# A Nanobody Against a HigB Family Toxin: Mutations at a Modelled Interface

The target is a type II toxin-antitoxin system HigB family toxin from Pseudomonadaceae, and the binder is a nanobody.

Target sequence: MRLLGRDKLLPLKGKSEQIDKWISSWVSEIANANWKSPDELIEQYPSAQKVKEGHFSFCVCSSRYFIELTIAFAQGIAIITAPIKKL

Starting nanobody, the first template: QVQLVESGGGSVQAGGSLRLSCAASGYTLSSYRNGWFRQAPGKEREGVAALSWNGRYTYYADSVKGRFTVSLDNAKNTVYLQMNSLKPEDTALYYCAAGSLDRPFLKYPEFADYWGQGTQVTVSA

Backbone model:
Amino acid sequence: MRLLGRDKLLPLKGKSEQIDKWISSWVSEIANANWKSPDELIEQYPSAQKVKEGHFSFCVCSSRYFIELTIAFAQGIAIITAPIKKL
Amino acid sequence: QVQLVESGGGSVQAGGSLRLSCAASGYTLSSYRNGWFRQAPGKEREGVAALSWNGRYTYYADSVKGRFTVSLDNAKNTVYLQMNSLKPEDTALYYCAAGSLDRPFLKYPEFADYWGQGTQVTVSA
Repeated sequence: MRLLGRDKLLPLKGKSEQIDKWISSWVSEIANANWKSPDELIEQYPSAQKVKEGHFSFCVCSSRYFIELTIAFAQGIAIITAPIKKL
Repeated sequence: QVQLVESGGGSVQAGGSLRLSCAASGYTLSSYRNGWFRQAPGKEREGVAALSWNGRYTYYADSVKGRFTVSLDNAKNTVYLQMNSLKPEDTALYYCAAGSLDRPFLKYPEFADYWGQGTQVTVSA
């Protein structure tokens, strides 16, 4: 996938070493992914939640932070929209 | 209750092959990410190879890519590491590990919740 919007992750950078490593690995995995459908995304990330069509939420390192990813599967483009902290 | 038991380690000459096995009990392989780590003397524990819950997606460290193959057998609840074209720098204690599905591949030790005791692999020149 072509991954855009990596700068949206800056607020999470440096919160902990565990979060930094999680994000680094996640970014690499999304960039190297070749998901053709939502089912393939869920196969690789079973805990990802579909928020709405083409929008997925990922829990960051079992924390209260989530990353939202918008995906155009046909174009192979993934866009990070924002990290969202949930209570 | 979760147990990971590695086997298949040993001594081999450079260019040789070994197959490591990790028998898992207390959980089903599909409930976790599974992978292999290694630790050479005086070095940090490093991720070697890892699988998604269903074994369809894999990760390999650059140093082993093309030489090592990770796989699983759900019926035997066992993870394998096929190691070909072994080099002296592959000498290490090899660990099987399991981690939560909400994490990326088992690339860093911090992603693992459970560990085996390790099996020694020694590659002579």

Structures and binding changes alike were computed, the latter by a model that scores predicted interfaces; nothing was measured. Residues are numbered sequentially along each chain.

## Glutamate for Trp53 and arginine for Pro104

The mutant with glutamate in place of Trp53 (CDR2) and arginine in place of Pro104 (CDR3) was predicted to destabilize the complex strongly. In the template, the Trp53 side chain hydrogen-bonded to the backbone of target Glu43 and packed against target Pro46, while Pro104 lay against target Trp22, Ser25 and Trp26. The mutant had no reliable predicted placement. Glutamate near the target's Glu43 probably introduced repulsion, but the two mutations cannot be separated. The template was kept.

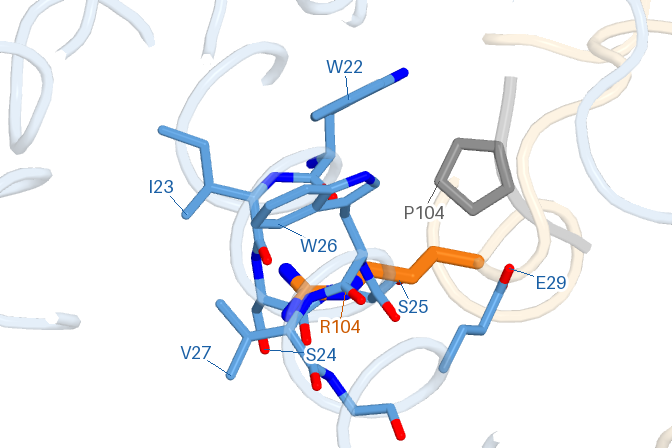
Arginine (orange) in place of the binder's Pro104 (gray), laid onto the template's pose beside target residues Trp22, Ser25 and Trp26 (blue). Only one of the repeated predictions is pictured each time, with dashes for its possible hydrogen bonds; a bond that most other predictions lack is treated as absent in the text.

## Aspartate for Tyr57, glycine for Pro104 and asparagine for Tyr108

Combining aspartate in place of Tyr57 (CDR2) with glycine in place of Pro104 and asparagine in place of Tyr108 (both CDR3) was predicted to be strongly destabilizing. Tyr57 had packed on target Glu43 and Gln44, Pro104 on Trp22, Ser25 and Trp26, and Tyr108 on Lys21. No trustworthy pose emerged for the mutant. All three replacements were smaller, so lost packing is a likely contributor, though its share at each position is unknown. The template did not change.

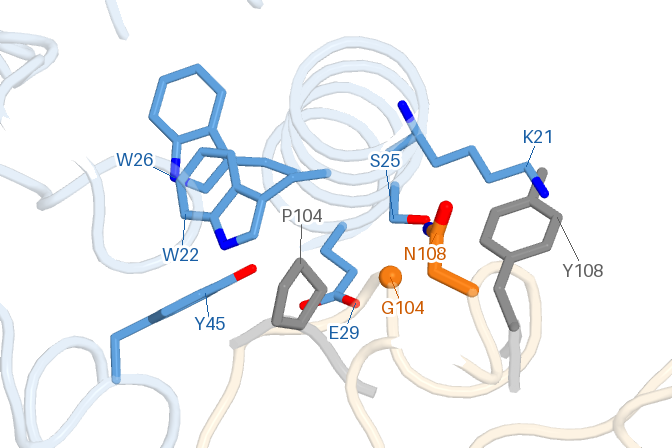
Glycine in place of Pro104 and asparagine in place of Tyr108, laid onto the template's pose near target residues Lys21, Trp22, Ser25 and Trp26.

## Tyrosine for Leu101

Tyrosine in place of Leu101, in CDR3, was predicted to leave the stability of the complex about unchanged. Leu101 had packed on target Pro46; Tyr101 made only light contact with target Ser47. Elsewhere, binder Arg33 gained a salt bridge with target Glu29, while Tyr57 lost its packing on Glu43 and Asp102 its hydrogen bond to Ser62. Binder Glu110 also moved away from the like-charged Glu17 of the target. These gains and losses may have roughly cancelled. The template stayed in place.

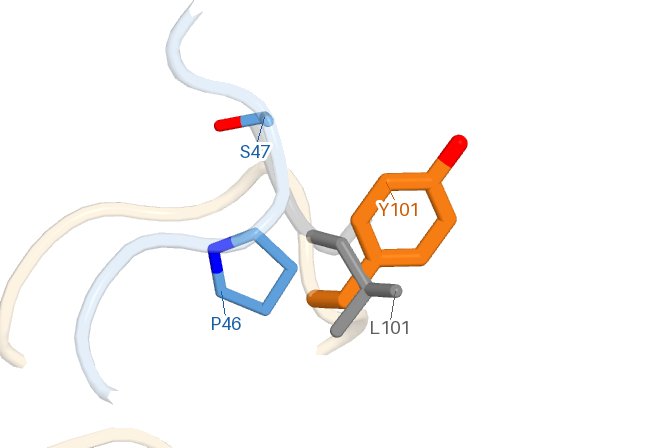
Tyrosine in place of Leu101, with target residues Pro46 and Ser47.

## Serine for Arg33, glutamate for Asp102 and tryptophan for Phe105

With serine in place of Arg33 (CDR1), glutamate in place of Asp102 and tryptophan in place of Phe105 (both CDR3), the mutant was predicted to destabilize the complex. The Arg33 side chain had hydrogen-bonded to the backbone of target Gln44. Asp102 had made a backbone hydrogen bond to Trp22 and another hydrogen bond to Ser62, and Phe105 had packed on Glu29 while its backbone hydrogen-bonded there. The mutant's own contacts could not be assigned with confidence. Serine is much shorter than arginine and uncharged, which may have contributed, but no single mutation can be blamed. The template was retained.

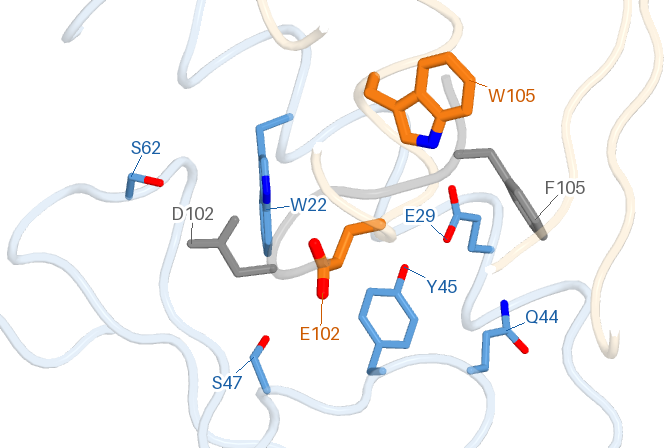
Glutamate in place of Asp102 and tryptophan in place of Phe105, laid onto the template's pose near target residues Trp22, Glu29, Gln44 and Ser62.

## Serine for Asp102

Serine in place of Asp102 in CDR3 was predicted to be nearly neutral. Asp102's hydrogen bonds to target Trp22 and Ser62 gave way to glancing contact with Trp22, Ser47 and Ser62. Those bonds therefore seem to have counted for little in the prediction, and a small polar side chain appeared acceptable here. The template still carried Asp102.

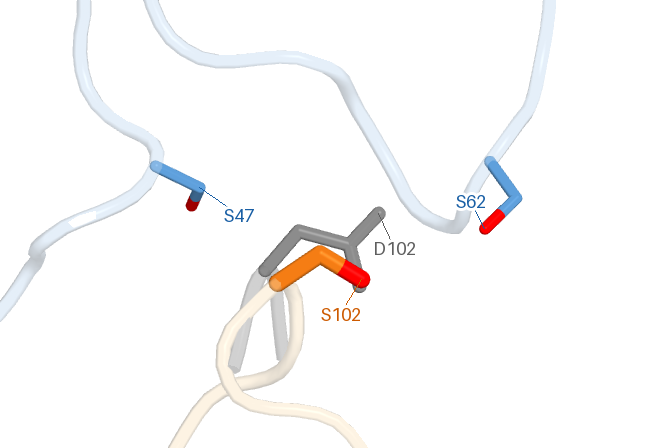
Serine in place of Asp102, beside target residues Ser47 and Ser62.

## Leucine for Phe105

Leucine in place of Phe105, in CDR3, was predicted to stabilize the complex. Both residues packed on target Glu29 and made a backbone hydrogen bond to it, so the listed contacts do not explain the gain. They do show that an aromatic ring was not required for either interaction. Leu105 was carried forward in the new template.

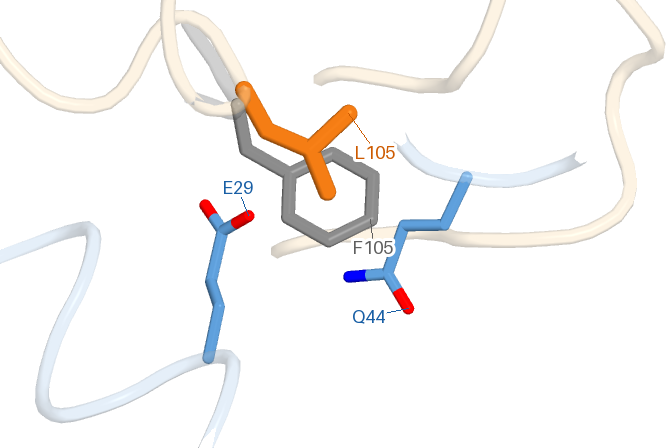
Leucine in place of Phe105, with target residues Glu29 and Gln44.

## Tyrosine for Leu105

Tyrosine in place of Leu105 was predicted to destabilize the complex strongly. Yet Tyr105 kept the backbone hydrogen bond to target Glu29 and the packing there, and added both packing and a hydrogen bond to target Gln44. The contacts offer no explanation for the loss; they are a reminder that a longer list of interactions need not mean a better predicted complex. Leu105 remained in the template.

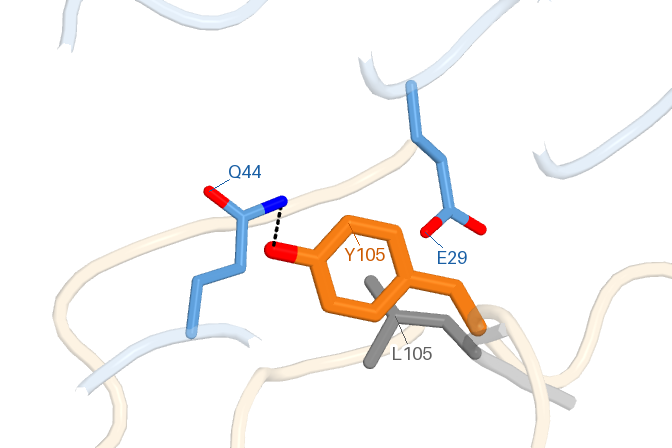
Tyrosine in place of Leu105, near target residues Glu29 and Gln44.

## Leucine for Tyr57, glutamate for Asp102 and leucine for Pro104

The triple mutant with leucine in place of Tyr57, glutamate in place of Asp102 and leucine in place of Pro104 was predicted to be strongly destabilizing. In the current template, Tyr57 packed on target Gln44, Asp102 grazed Trp22, Ser47, Cys59 and Ser62, and Pro104 packed on Trp22, Ser25 and Trp26. The mutant's placement was too uncertain to read. Leucine lacks tyrosine's aromatic ring and hydroxyl, a possible cost at position 57, but the mutations were not tested apart. The template was unaltered.

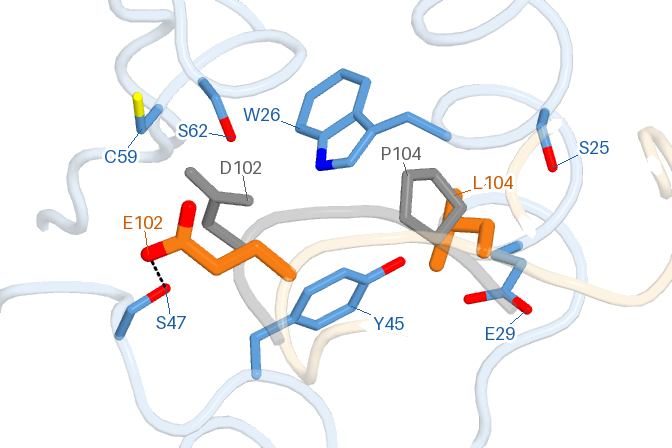
Leucine in place of Pro104 and glutamate in place of Asp102, near target residues Ser25, Trp26, Ser47 and Ser62.

## Histidine for Leu101 and alanine for Tyr108

Histidine in place of Leu101 together with alanine in place of Tyr108, both in CDR3, was predicted to destabilize the complex strongly. Leu101 had packed on target Pro46 and Tyr108 on target Lys21; neither replacement had a dependable modelled contact. Alanine offers far less surface than tyrosine for covering Lys21, which may have hurt, although the effect of histidine remains entangled with it. The template was kept.

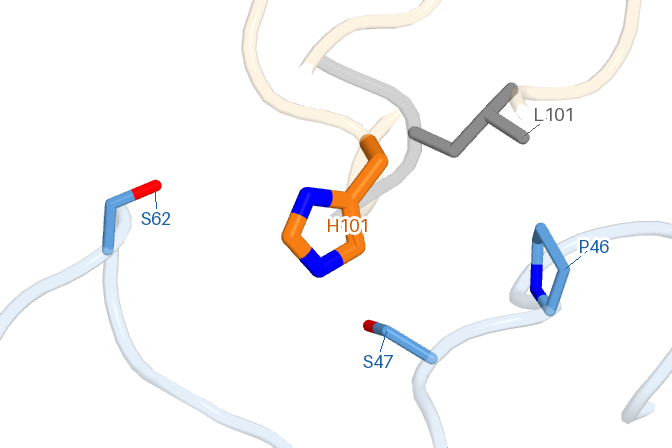
Histidine in place of Leu101, with target residues Pro46, Ser47 and Ser62.

## Aspartate for Phe111

Aspartate in place of Phe111, near the end of CDR3, was predicted to be strongly destabilizing. Phe111 had packed on target Lys21, Trp22 and Ser25, whereas the mutant gave no confident interface. The likely cost was the loss of a large hydrophobic, aromatic side chain; a charge opposite to that of Lys21 evidently did not make up for it in the model. Phe111 stayed in the template.

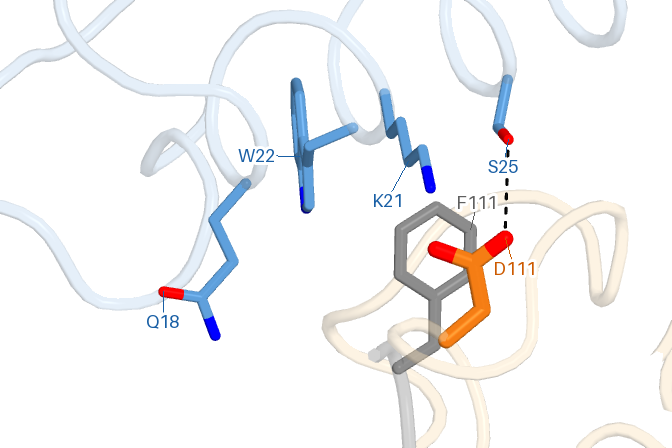
Aspartate in place of Phe111, near target residues Gln18, Lys21, Trp22 and Ser25.

## Aspartate for Arg33 and glycine for Leu101

The mutant bearing aspartate in place of Arg33 (CDR1) and glycine in place of Leu101 (CDR3) was predicted to destabilize the complex strongly. It lacked a reliable pose in which to follow Arg33's side-chain hydrogen bond to the backbone of target Gln44, or Leu101's packing on target Pro46. Glycine has no side chain with which to replace that packing, a plausible part of the loss, but the pair cannot be untangled. The template persisted.

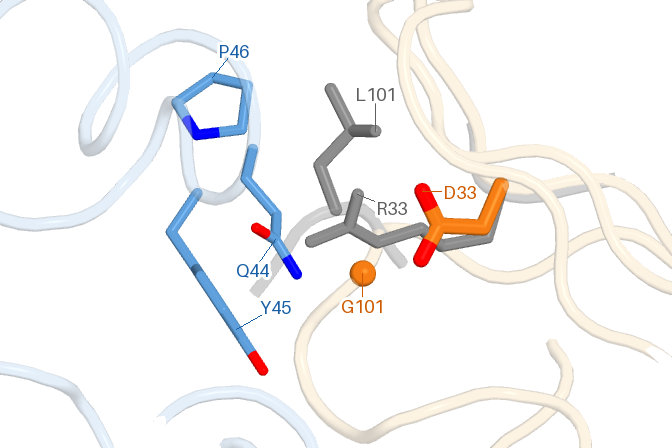
Glycine in place of Leu101 and aspartate in place of Arg33, laid onto the template's pose near target residues Gln44, Tyr45 and Pro46.

## Leucine for Asp102

Leucine in place of Asp102 was predicted to be strongly destabilizing. Asp102 had only brushed target Trp22, Ser47, Cys59 and Ser62, and no confident contacts could be assigned to Leu102. Since serine had been nearly neutral here, the trouble may lie in leucine's greasy bulk rather than in the lost charge. Asp102 was retained.

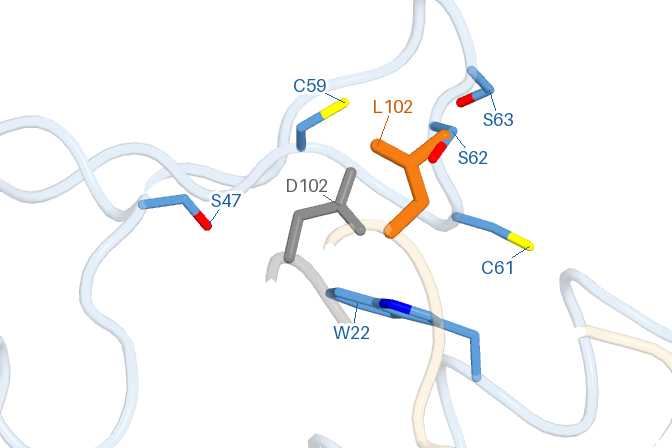
Leucine in place of Asp102, laid onto the template's pose near target residues Trp22, Ser47, Cys59 and Ser62.

## Methionine for Arg56

Methionine in place of Arg56, in CDR2, was predicted to destabilize the complex strongly. Arg56 had formed a salt bridge with target Glu43, and the mutant yielded no dependable pose. Methionine carries no charge, so it could not replace that salt bridge, the likeliest reason for the loss. The template kept Arg56.

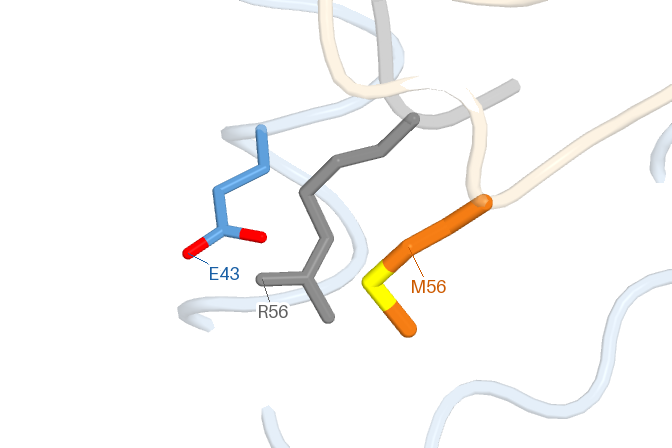
Methionine in place of Arg56, beside target residue Glu43.

## Threonine for Trp53, tyrosine for Leu105 and arginine for Lys107

The mutant combining threonine in place of Trp53 (CDR2), tyrosine in place of Leu105 and arginine in place of Lys107 (both CDR3) was predicted to stabilize the complex. Trp53's side-chain hydrogen bond to the backbone of target Glu43 was replaced by one from Thr53 to the backbone of Gln44, which it also packed against. Tyr105 kept the backbone hydrogen bond to Glu29 and packed on Ser25, Ser28 and Glu29. Arg107 hydrogen-bonded to Ser24 and packed on Ser25, which Lys107 had merely grazed. Arg33 also gained a salt bridge with Glu29.

Tyr105 had been strongly unfavorable alone, so its effect appears to depend on its companions. Which of them mattered is unresolved. All three mutations entered the new template.

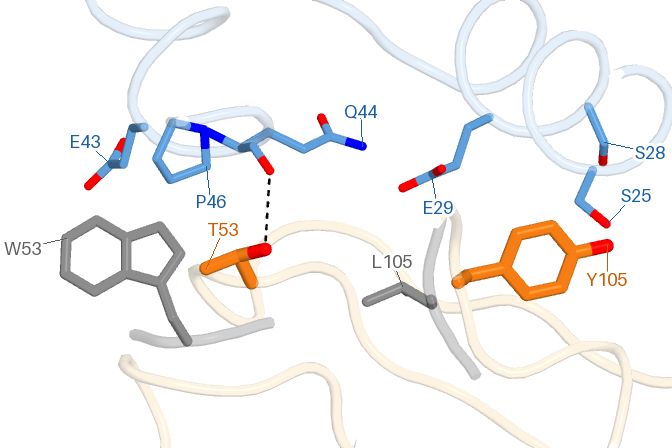
Tyrosine in place of Leu105 and threonine in place of Trp53, near target residues Ser25, Ser28, Glu29 and Gln44.

## Glutamate for Arg33 and lysine for Phe111

Glutamate in place of Arg33 and lysine in place of Phe111 were together predicted to destabilize the complex strongly. Arg33 had formed a salt bridge with target Glu29, and Phe111 had packed on target Lys21, Trp22 and Ser25. The mutant's contacts could not be placed confidently. Both mutations set like charges near each other, glutamate by Glu29 and lysine by Lys21, so repulsion is a reasonable inference. The template was not replaced.

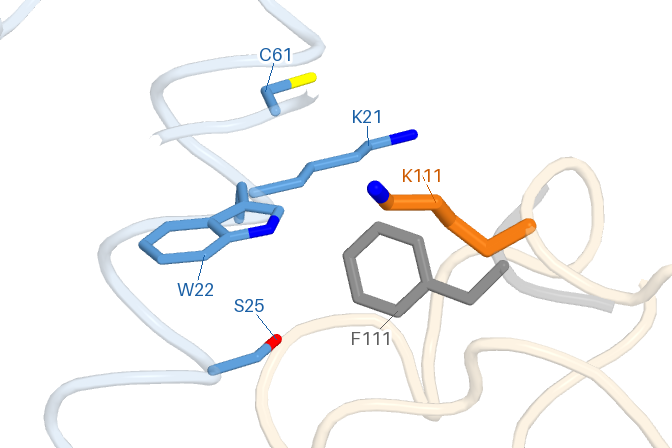
Lysine in place of Phe111, laid onto the template's pose near target residues Lys21, Trp22, Ser25 and Cys61.

## Glutamate for Arg56, methionine for Tyr57 and alanine for Tyr59

The mutant with glutamate in place of Arg56, methionine in place of Tyr57 and alanine in place of Tyr59, all in CDR2, was predicted to destabilize the complex. Arg56's salt bridge with target Glu40 disappeared, as did Tyr59's packing on Glu29 and Asn32 and its hydrogen bond to Gln44. Tyr57 had packed on Ala33, Asn34, Trp35 and Gln44 and hydrogen-bonded to the backbone of Asn34; Met57 packed on Glu29, Asn32 and Ala33 instead. Reversing the charge at position 56, opposite acidic Glu40, was probably unfavorable, but the individual costs are unknown. The template was preserved.

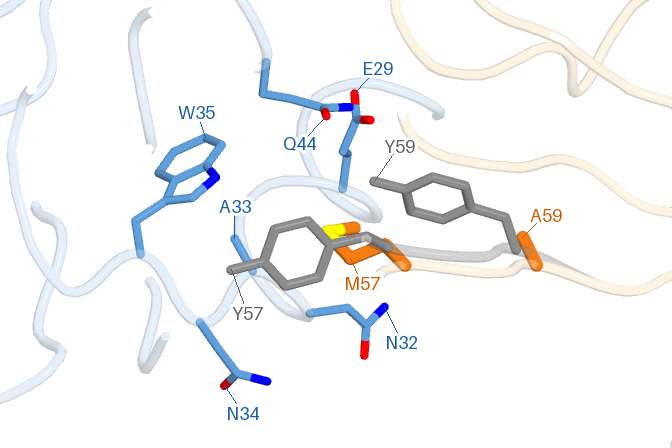
Methionine in place of Tyr57 and alanine in place of Tyr59, near target residues Glu29, Asn32, Ala33 and Gln44.

## Threonine for Asn54

Threonine in place of Asn54, in CDR2, was predicted to be strongly destabilizing. Locally little changed: both residues packed on target Glu43 and hydrogen-bonded to it. Elsewhere, Arg33 lost its salt bridge with Glu29 and Tyr57 its packing on Ala33, while Asp102 gained a hydrogen bond to Ser62. The distant losses may have contributed; the contacts at position 54 do not explain the result. Asn54 stayed in the template.

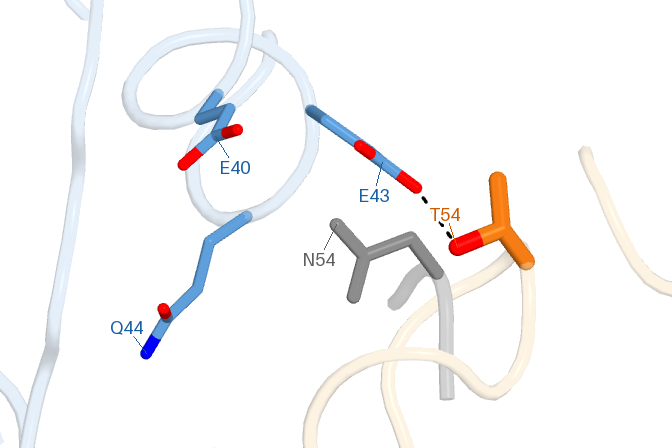
Threonine in place of Asn54, with target residues Glu40, Glu43 and Gln44.

## Threonine for Asn54 and threonine for Arg103

Threonine in place of Asn54 (CDR2), joined by threonine in place of Arg103 (CDR3), was predicted to stabilize the complex strongly. Thr54 now packed on target Glu43 and Gln44 and hydrogen-bonded to Gln44. Thr103 touched Trp22 and Tyr45 only lightly, much as Arg103 had grazed Trp22. Ser52 gained a hydrogen bond to Gln44 and Tyr57 one to Glu40, while Tyr59 exchanged packing on Glu29 and Asn32 for packing on Ser28.

Because Thr54 alone had been strongly unfavorable, the mutation at 103 made the difference in its presence, though its faint contacts do not show how. Both mutations were carried forward.

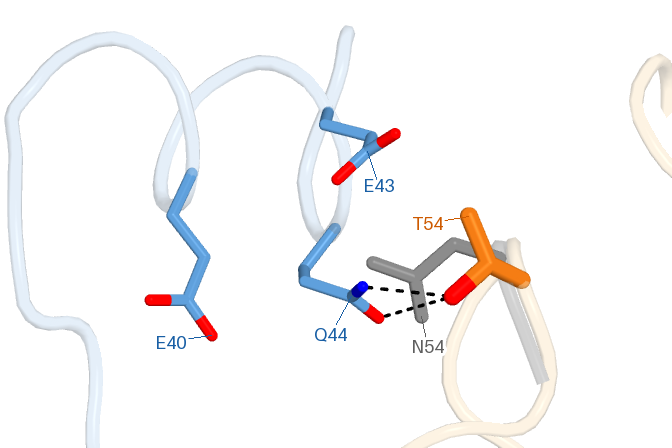
Threonine in place of Asn54, shown in the double mutant with target residues Glu40, Glu43 and Gln44.

## The overall best design

This last mutant was the best of all, with a predicted complex far more stable than the starting one. It carried Thr53, Thr54, Thr103, Tyr105 and Arg107.

Best nanobody sequence: QVQLVESGGGSVQAGGSLRLSCAASGYTLSSYRNGWFRQAPGKEREGVAALSTTGRYTYYADSVKGRFTVSLDNAKNTVYLQMNSLKPEDTALYYCAAGSLDTPYLRYPEFADYWGQGTQVTVSA

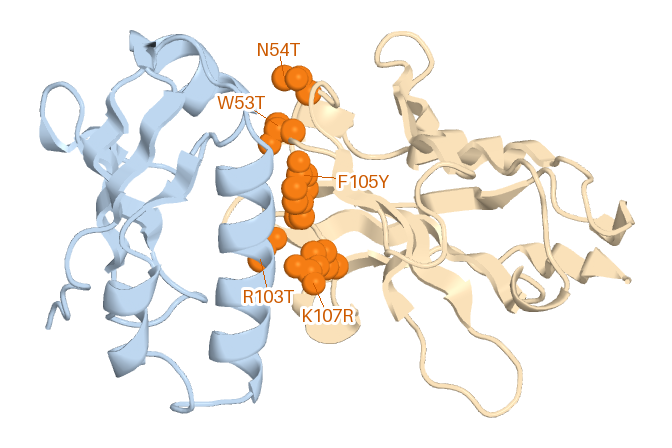
The whole final complex, with the target in pale blue, the binder in pale orange and the side chains that differ from the start as orange spheres.

## What this target wants from a binder

The predictions favored a positive charge in CDR2 facing the target's acidic Glu40 and Glu43. Arg56 filled that role, and methionine alone was strongly unfavorable there. Arg33 plausibly played a similar part beside Glu29, but its replacements were tested only in combinations.

In CDR3, the predictions favored a large aromatic side chain at position 111, against target Lys21 and Trp22; aspartate alone was strongly unfavorable. Pro104 and Tyr108 added packing on the same region, and no mutant that replaced either was favorable, though none isolated them. Position 102 accepted aspartate or serine but not leucine, which argues against greasy bulk there. Leucine and tyrosine were about equal at 101.

Around target Gln44, small polar side chains suited CDR2: Ser52, Thr53 and Thr54 all engaged it in the best design. Tyr57 and Tyr59 offered broader contact nearby, and are best kept until tested singly.

Context mattered as much as chemistry. Tyr105 was unfavorable alone but part of a favorable trio, and Thr54 needed Thr103. The predictions therefore favor keeping Arg56 and Phe111, avoiding acidic side chains opposite Glu29, Glu40 and Glu43, and retesting promising mutations together with their neighbors.